# Editing a nanobody against integration host factor

The target was integration host factor from Actinomycetota.

Target sequence: MAPPQLTDAQRRAALAKAAEARRVRAEMKELLRTGSLNLSEVFERAEDEQIVANTKVFAVLISLPGFGKIKAKRLMEDLSIAENRRVRGLGDRQRAKLLEIFS

Starting nanobody, numbered sequentially along the chain: QVQLAETGGGLVQPGGARTLSCAASESISSFLKMGWYRQAPGKPRELVAEIFNGDYTIYGDSLKGRFTISRDNAANTVNLQMNNLAPEDTALYYCNALRVTRSGAYSYWGQGTQVTVSS

Predicted starting complex, target first:
């Protein structure tokens, strides 16, 4: 059996939700790059904002000043943070260590 | 104006050791990270080592564990211990610091100190 097709309204709602997530994350990445937003503030926003909570830790780290893909991958390995871990999925110890490094 | 001053360079024989020191005009704790880069003639500048808060360190791939970066808060310096030096380590070594504020991220460089390993 083929899955049911989405209605036009359902398709439009899904596209709007995806566009909102892209916009929020793009803004967050720019603020991180410039220093206008720090890692502690990302963690605080994640408590109340689903889009932020669902953002990959890797995406946050590579947006920090002076920290690129190679360094982020190494740091996540060193802290035993899985490659696809999202902000809400960080353990307390992992969160505390990241805050120490980037404070 | 942030100033970084490197010392400890000079001529060294292969297999020898040397410690480079980077003194900062402001507290080293005010930077997100500090580190060492090097540039040999005709080559791009490459990462040697950097140290973040919490003493998290990152090393360049070519160092094979021969170099150690450390922080000396009492002296307000970041130091690079270099062991088992080879002619390939001949380069101008630069200290770097990164400060992140709400107005931006700012990178500061020293003038560099030459390390020459005789062939």
């Amino acid at each position: 059996m083929a899955p049911p097709q989405l209605t036009d309204a359902q398709r439009r709602a899904a596209l709007a939700k995806a566009a909102e997530a892209r916009r929020v994350r793009a803004e967050m990445k720019e603020l991180l790059r410039t220093g206008s937003l720090n890692l502690s503030e990302v963690f605080e926003r994640a408590e109340d904002e689903q889009i932020v909570a669902n953002t990959k830790v890797f995406a946050v780290l590579i947006s920090l000043p002076g920290f690129g893909k190679i360094k982020a991958k190494r740091l996540m390995e060193d802290l035993s943070i899985a490659e696809n871990r999202r902000v809400r999925g960080l353990g307390d110890r992992q969160r505390a260590k990241l805050l120490e490094i980037f404070s | 104006q942030v100033q970084l001053a490197e010392t400890g360079g000079g001529l060294v024989q292969p297999g020898g050791a040397r410690t480079l020191s980077c003194a900062a005009s402001e507290s080293i704790s005010s930077f997100l990270k500090m580190g060492w880069y090097r540039q040999a003639p005709g080559k791009p500048r490459e990462l040697v080592a950097e140290i973040f808060n919490g003493d998290y360190t990152i090393y360049g791939d070519s160092l094979k564990g021969r170099f150690t970066i450390s922080r000396d808060n009492a002296a307000n310096t970041v130091n690079l211990q270099m062991n088992n030096l080879a002619p390939e380590d001949t380069a101008l070594y630069y200290c770097n610091a990164l400060r992140v504020t709400r107005s931006g991220a700012y990178s500061y460089w020293g003038q560099g100190t030459q390390v020459t390993v005789s062939s």

All structures and outcomes described here were predicted by a model, and none was tested experimentally.

## Step 1: Gly54→Leu and Tyr56→Phe

Together, these CDR2 edits were predicted to weaken binding greatly, so the starting design remained the reference, the best design so far. The binder's Tyr56 had rested against target Leu75, Asp78 and Ile101 and hydrogen-bonded to Asp78, while Gly54 had only grazed target Lys97 and Glu100. The variant could not be placed with confidence. Phenylalanine lacks tyrosine's hydroxyl, and leucine adds bulk where there was no side chain, so either edit could have been responsible.

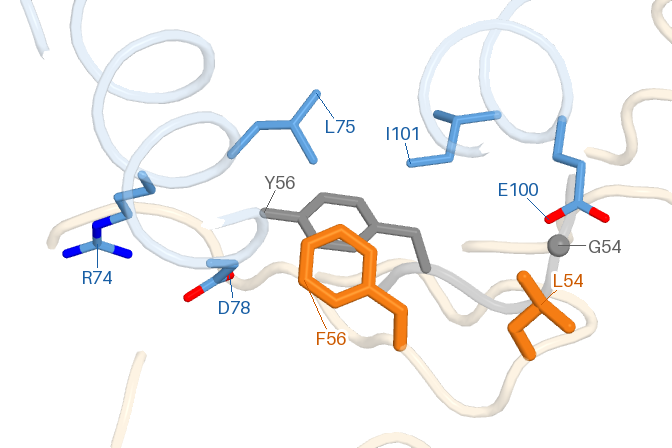
Gly54→Leu and Tyr56→Phe near target Arg74, Leu75, Asp78, Glu100 and Ile101, with old side chains in gray, new ones in orange and target residues in blue. The close-ups each come from a single predicted structure, whose polar contacts are dashed; the text goes by what most predictions agree on, which may be fewer bonds.

## Step 2: Ala105→Trp

Tryptophan at this CDR3 position left the modelled interaction essentially unchanged, and the edit was not kept. Like alanine, it lay against target Pro65, and it added a hydrogen bond to the backbone of target Arg33. The site evidently had room for a large ring, but the extra bond brought no clear benefit.

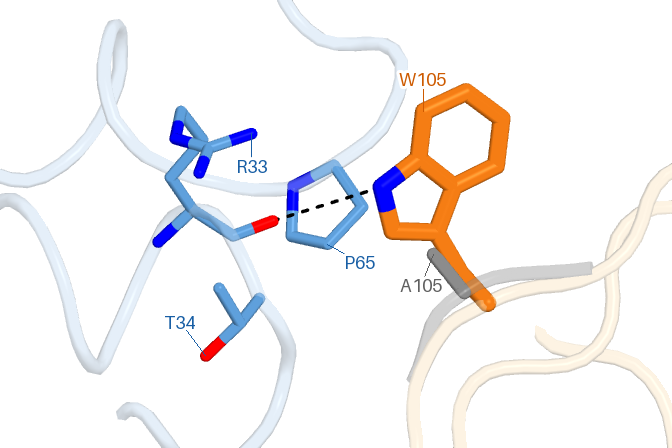
Ala105→Trp beside target Arg33, Thr34 and Pro65.

## Step 3: Leu98→Tyr

With Leu98→Tyr in CDR3, the nanobody was far less likely to bind, by the model, and the reference stood. Leucine had packed against target Pro65, whereas tyrosine merely brushed Pro65 and Gly66. The binder also lost the hydrogen bond from its Lys33 to the Gly66 backbone and the packing of its Ala105 on Pro65. The longer, rigid side chain probably fitted this target loop poorly and disturbed its neighbours.

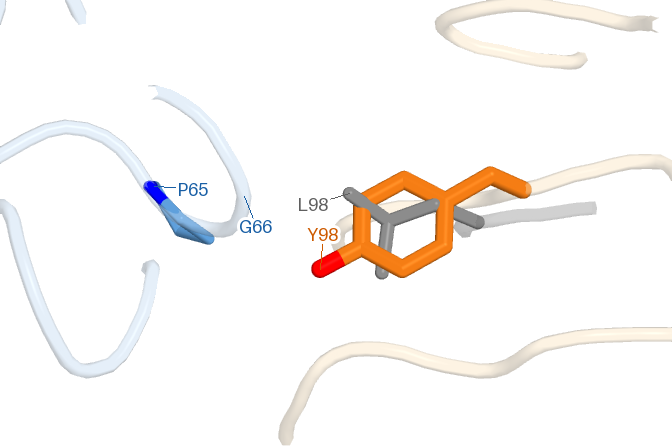
Leu98→Tyr next to target Pro65 and Gly66.

## Step 4: Tyr56→Asp

The modelled interaction became much weaker with aspartate at this CDR2 position, and the edit was dropped. No reliable complex emerged. Aspartate has no ring to cover target Leu75 and Ile101, and it would bring a negative charge toward target Asp78, formerly the tyrosine's hydrogen-bond partner. Lost packing and repulsion were both plausible causes.

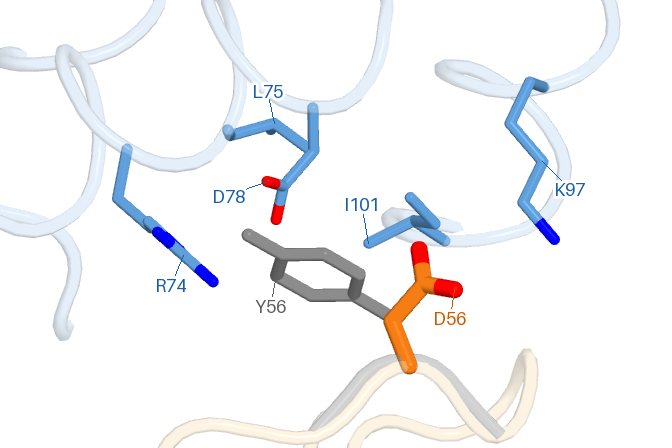
Tyr56→Asp laid onto the earlier design's pose, with target Arg74, Leu75, Asp78, Lys97 and Ile101.

## Step 5: Asn53→His

Asn53→His, in CDR2, was predicted to strengthen binding, and the variant became the reference. Both residues packed against target Ile101 and hydrogen-bonded to the backbone of Ser103, the last residue of the target chain. The contacts therefore did not explain the gain, although histidine's ring may have offered a broader packing surface while still serving as a polar partner.

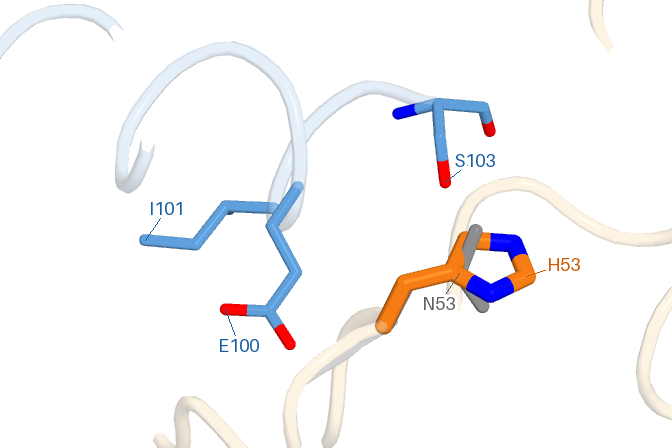
Asn53→His alongside target Glu100, Ile101 and Ser103.

## Step 6: Phe52→Tyr

By the model, this CDR2 edit made the nanobody more likely to bind, and it was carried forward along with His53. Tyrosine sat against target Phe67, Ile101 and Phe102, just as phenylalanine had. An aromatic ring suits such a hydrophobic cluster, but the added hydroxyl showed no hydrogen bond to the target, so the source of the improvement was unclear.

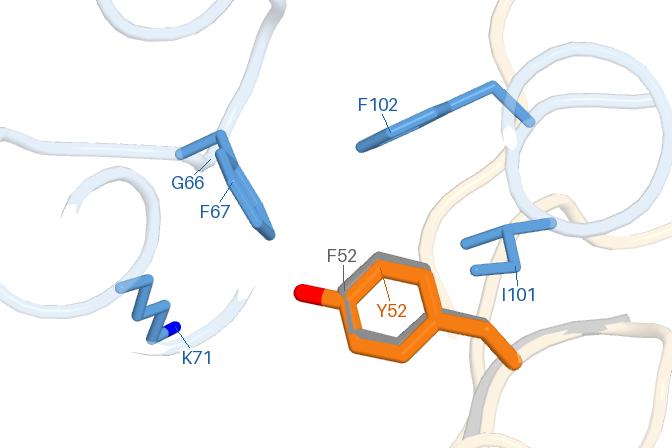
Phe52→Tyr among target Gly66, Phe67, Lys71, Ile101 and Phe102.

## Step 7: Ile58→Val and Arg102→Ser

This pair of edits sharply weakened predicted binding and was discarded. In CDR2, Ile58 had packed against target Phe67 and Lys71. In CDR3, Arg102 had formed a salt bridge with target Glu41 and hydrogen-bonded to the backbone of target Ser36. Valine shortens the hydrophobic side chain, and serine has neither arginine's reach nor its charge. The model found no dependable pose, and the two effects could not be separated.

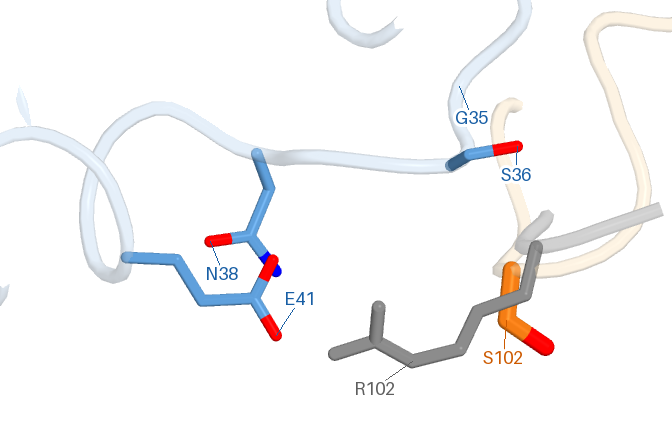
Arg102→Ser laid onto the earlier design's pose, with target Gly35, Ser36, Asn38 and Glu41.

## Step 8: Arg99→Leu

Predicted binding held steady after Arg99→Leu in CDR3, and the reference kept its arginine. Neither side chain made a consistent contact with the target. That probably explained why exchanging a charged residue for a hydrophobic one mattered so little, even directly beside the binder's sensitive Leu98.

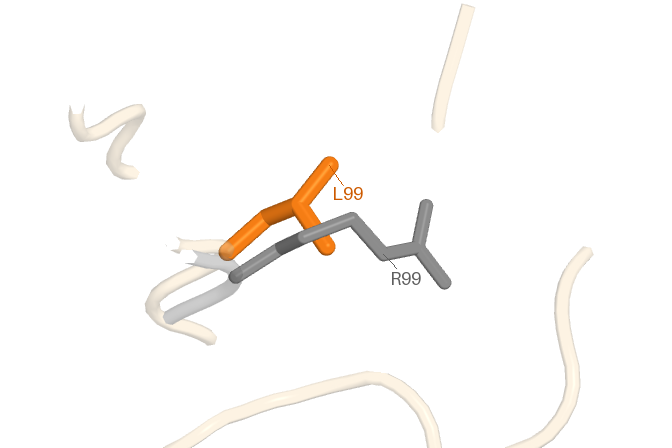
Arg99→Leu, with no target residue close enough to be drawn.

## Step 9: Ala105→Pro

The nanobody was about as likely to bind with proline at this CDR3 position, by the model, so alanine stayed. Proline kept the contact with target Pro65 and also reached target Thr34, while the binder's Gly104 gained a backbone-to-backbone hydrogen bond with Thr34. As with tryptophan, additional contacts here made no clear difference, which suggested a tolerant edge of the interface.

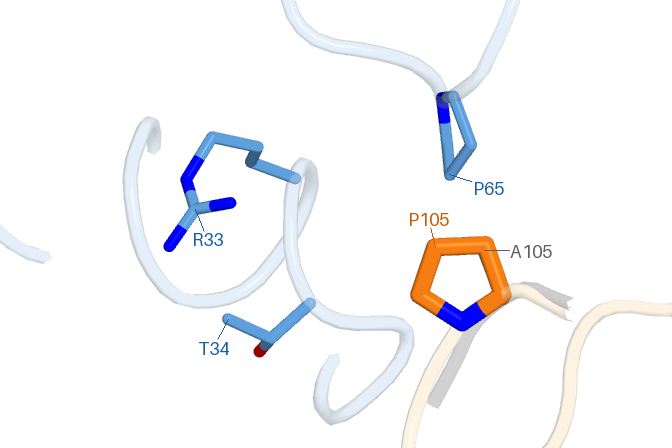
Ala105→Pro beside target Arg33, Thr34 and Pro65.

## Step 10: Tyr52→Gly and Gly104→Ile

A much weaker modelled interaction followed these edits, in CDR2 and CDR3 respectively, and neither was retained. Tyr52 had covered target Phe67, Ile101 and Phe102, whereas Gly104 had scarcely reached target Thr34. The variant had no convincing placement. Removing the ring would leave the hydrophobic cluster without a partner, but a branched residue in place of a flexible glycine might also have distorted CDR3.

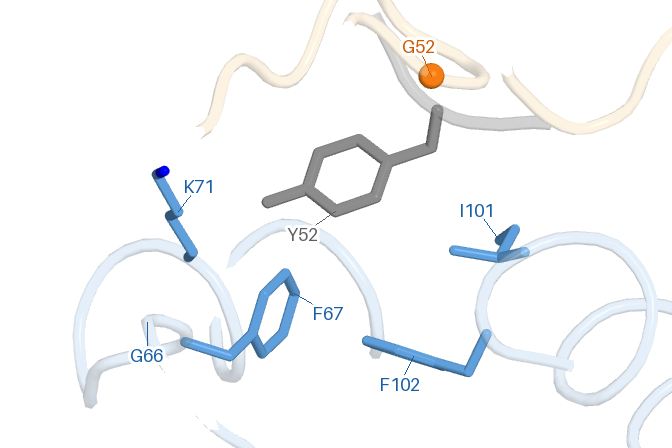
Tyr52→Gly with target Gly66, Phe67, Lys71, Ile101 and Phe102.

## Step 11: Gly54→Tyr

Tyrosine at position 54 of CDR2 was predicted to weaken binding severely, leaving the reference in place. In the reference, Gly54 hydrogen-bonded through its backbone to target Lys97, while the variant yielded no trustworthy complex. Glycine permits both close approach and backbone angles that other residues disfavor, so the new side chain may have crowded the target helix or reshaped the binder's loop.

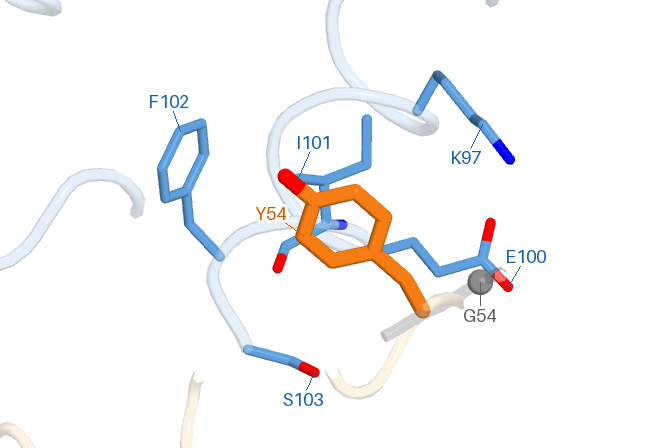
Gly54→Tyr laid onto the earlier design's pose, with target Lys97, Glu100, Ile101, Phe102 and Ser103.

## Step 12: Gly54→Trp

Tryptophan at the same position made the nanobody far less likely to bind, by the model, and it was set aside. Once more there was no credible pose in which to look for the backbone hydrogen bond to target Lys97. The outcome fitted the idea that this part of CDR2 needed glycine's small size or flexibility more than additional aromatic surface.

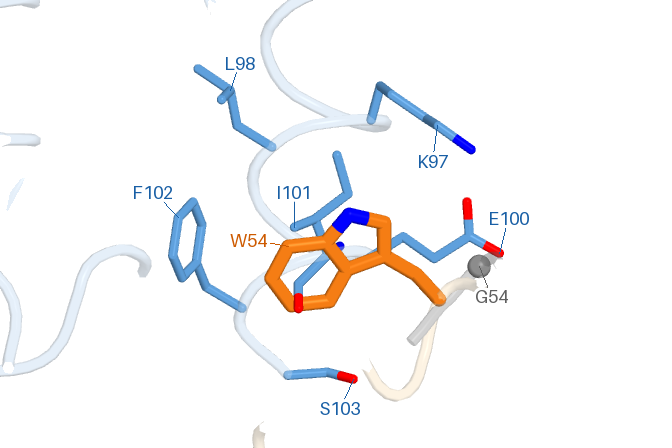
Gly54→Trp laid onto the earlier design's pose, with target Lys97, Leu98, Glu100, Ile101, Phe102 and Ser103.

## Step 13: Gly54→Leu and Val100→Thr

With these edits the modelled interaction grew much weaker, and the reference was unchanged. The binder's Val100, in CDR3, had packed against target Pro65, and threonine puts a polar hydroxyl into a side chain of similar shape. No pose was reliable enough to show its effect. Because every variant replacing Gly54 had fared badly, leucine was a reasonable suspect, but neither edit was tested alone.

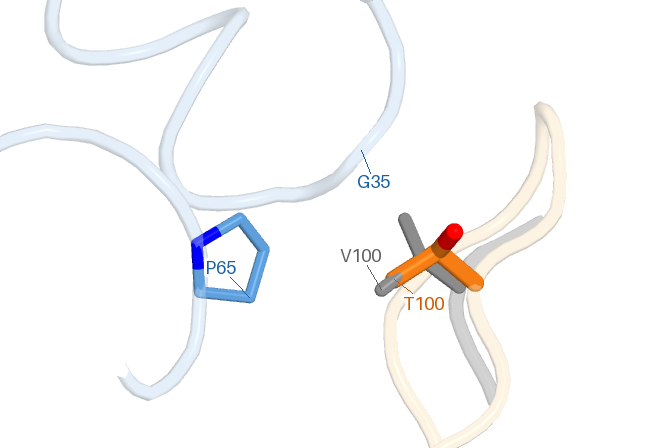
Val100→Thr laid onto the earlier design's pose, with target Gly35 and Pro65.

## Step 14: Leu32→Arg and Lys33→Ser

These neighbouring CDR1 edits were predicted to strengthen binding, and both entered the reference. Arg32 preserved leucine's packing against target Phe102 and added a hydrogen bond to that residue's backbone, as arginine's long aliphatic stem and polar tip allow. The binder's Lys33 had hydrogen-bonded to the backbone of target Gly66, but it had also held a positive charge close to target Lys71. Ser33 made no persistent contact.

Elsewhere, the binder's framework residue Tyr37 gained a hydrogen bond to Lys71, while Tyr52 lost its packing on Phe102 and His53 lost its hydrogen bond to target Ser103. Relief of charge repulsion and the new bonds may have outweighed the losses, though the gain could not be assigned to either edit alone.

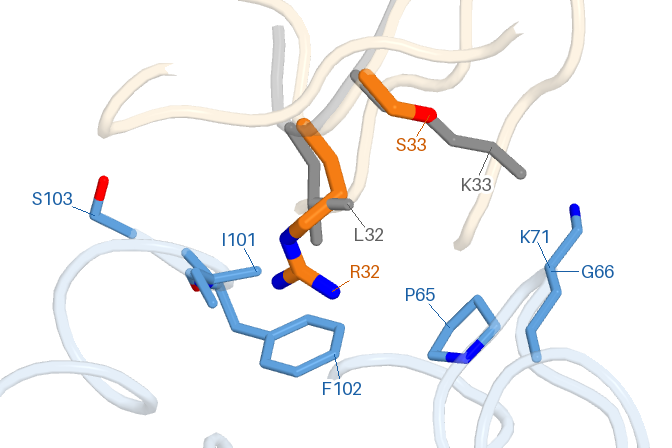
Leu32→Arg and Lys33→Ser with target Pro65, Gly66, Lys71, Ile101, Phe102 and Ser103.

## Step 15: Thr101→Ser

Thr101→Ser in CDR3 made no appreciable difference to predicted binding and was not adopted. Both side chains only skimmed target Thr34 and Gly35. The methyl group that distinguishes threonine from serine apparently contributed little at this position.

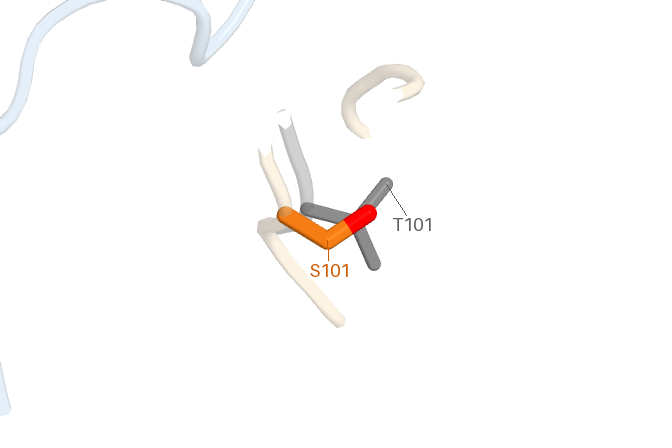
Thr101→Ser, with no target residue near enough to be drawn.

## Step 16: Tyr52→Gln

Glutamine at this CDR2 position was predicted to weaken binding greatly, so the tyrosine stayed. Its ring had packed against target Phe67 and Ile101, and without it the model could not settle on a complex. A flexible, polar side chain was probably a poor match for that hydrophobic surface. Across the variants tried, only phenylalanine and tyrosine at this position accompanied a well-defined interface.

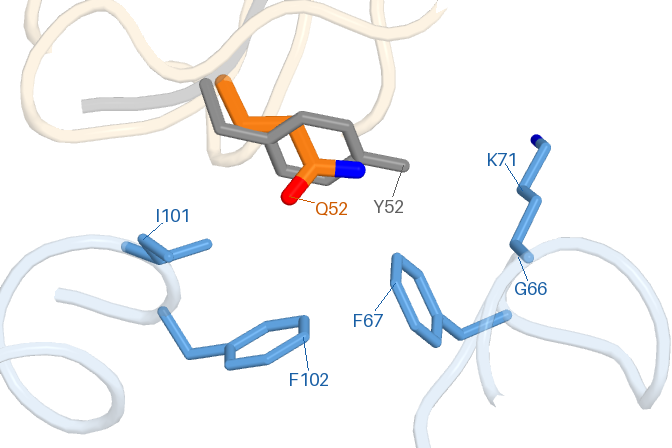
Tyr52→Gln laid onto the earlier design's pose, with target Gly66, Phe67, Lys71, Ile101 and Phe102.

## The final design

The best design was the reference established in step 14, carrying Leu32→Arg, Lys33→Ser, Phe52→Tyr and Asn53→His. It was far more likely to bind than the starting nanobody, by the model, and its interface was predicted with confidence.

Final sequence: QVQLAETGGGLVQPGGARTLSCAASESISSFRSMGWYRQAPGKPRELVAEIYHGDYTIYGDSLKGRFTISRDNAANTVNLQMNNLAPEDTALYYCNALRVTRSGAYSYWGQGTQVTVSS

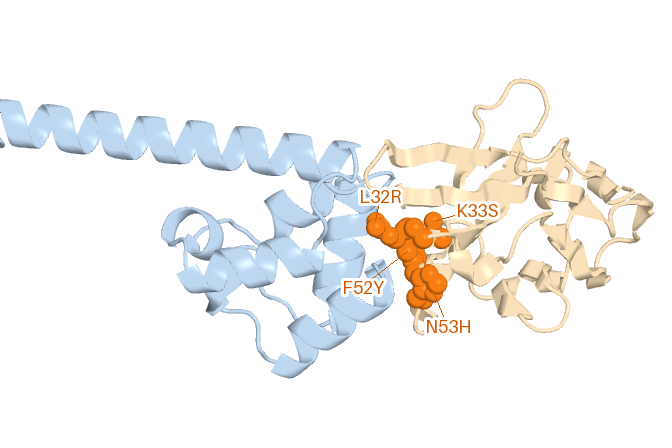
The whole final complex, with the target in pale blue, the binder in pale orange and side chains that differ from the start as orange spheres.

## What this target wants from a binder

The predictions favored aromatic side chains in CDR2 against the target's hydrophobic surface: Tyr52 on target Phe67 and Ile101, His53 on Ile101 and Ser103, and Tyr56 on Leu75 and Ile101 with a hydrogen bond to Asp78. They also favored glycine at binder position 54, its backbone bonded to target Lys97. Aliphatic residues completed the packing, with the binder's Ile58 against Phe67 and Lys71, and its Leu98 and Val100 against Pro65.

Around this core, the predictions favored complementary polar groups. Target Lys71 was met by a salt bridge from the binder's Glu50 and a hydrogen bond from Tyr37, with a small, neutral Ser33 in place of the nearby lysine. The binder's Arg32 engaged target Phe102, and its Arg102 reached target Glu41 and Ser36. Binder positions 32, 33, 58, 100 and 102 were edited only in pairs, so their individual needs were less certain, and Glu50 and Tyr37 were never varied.

The model disfavored bulk at binder position 54, loss of the ring at 52, aspartate at 56 and tyrosine at 98. Positions 99, 101 and 105 tolerated the edits tried but offered no predicted gain, even where new contacts formed.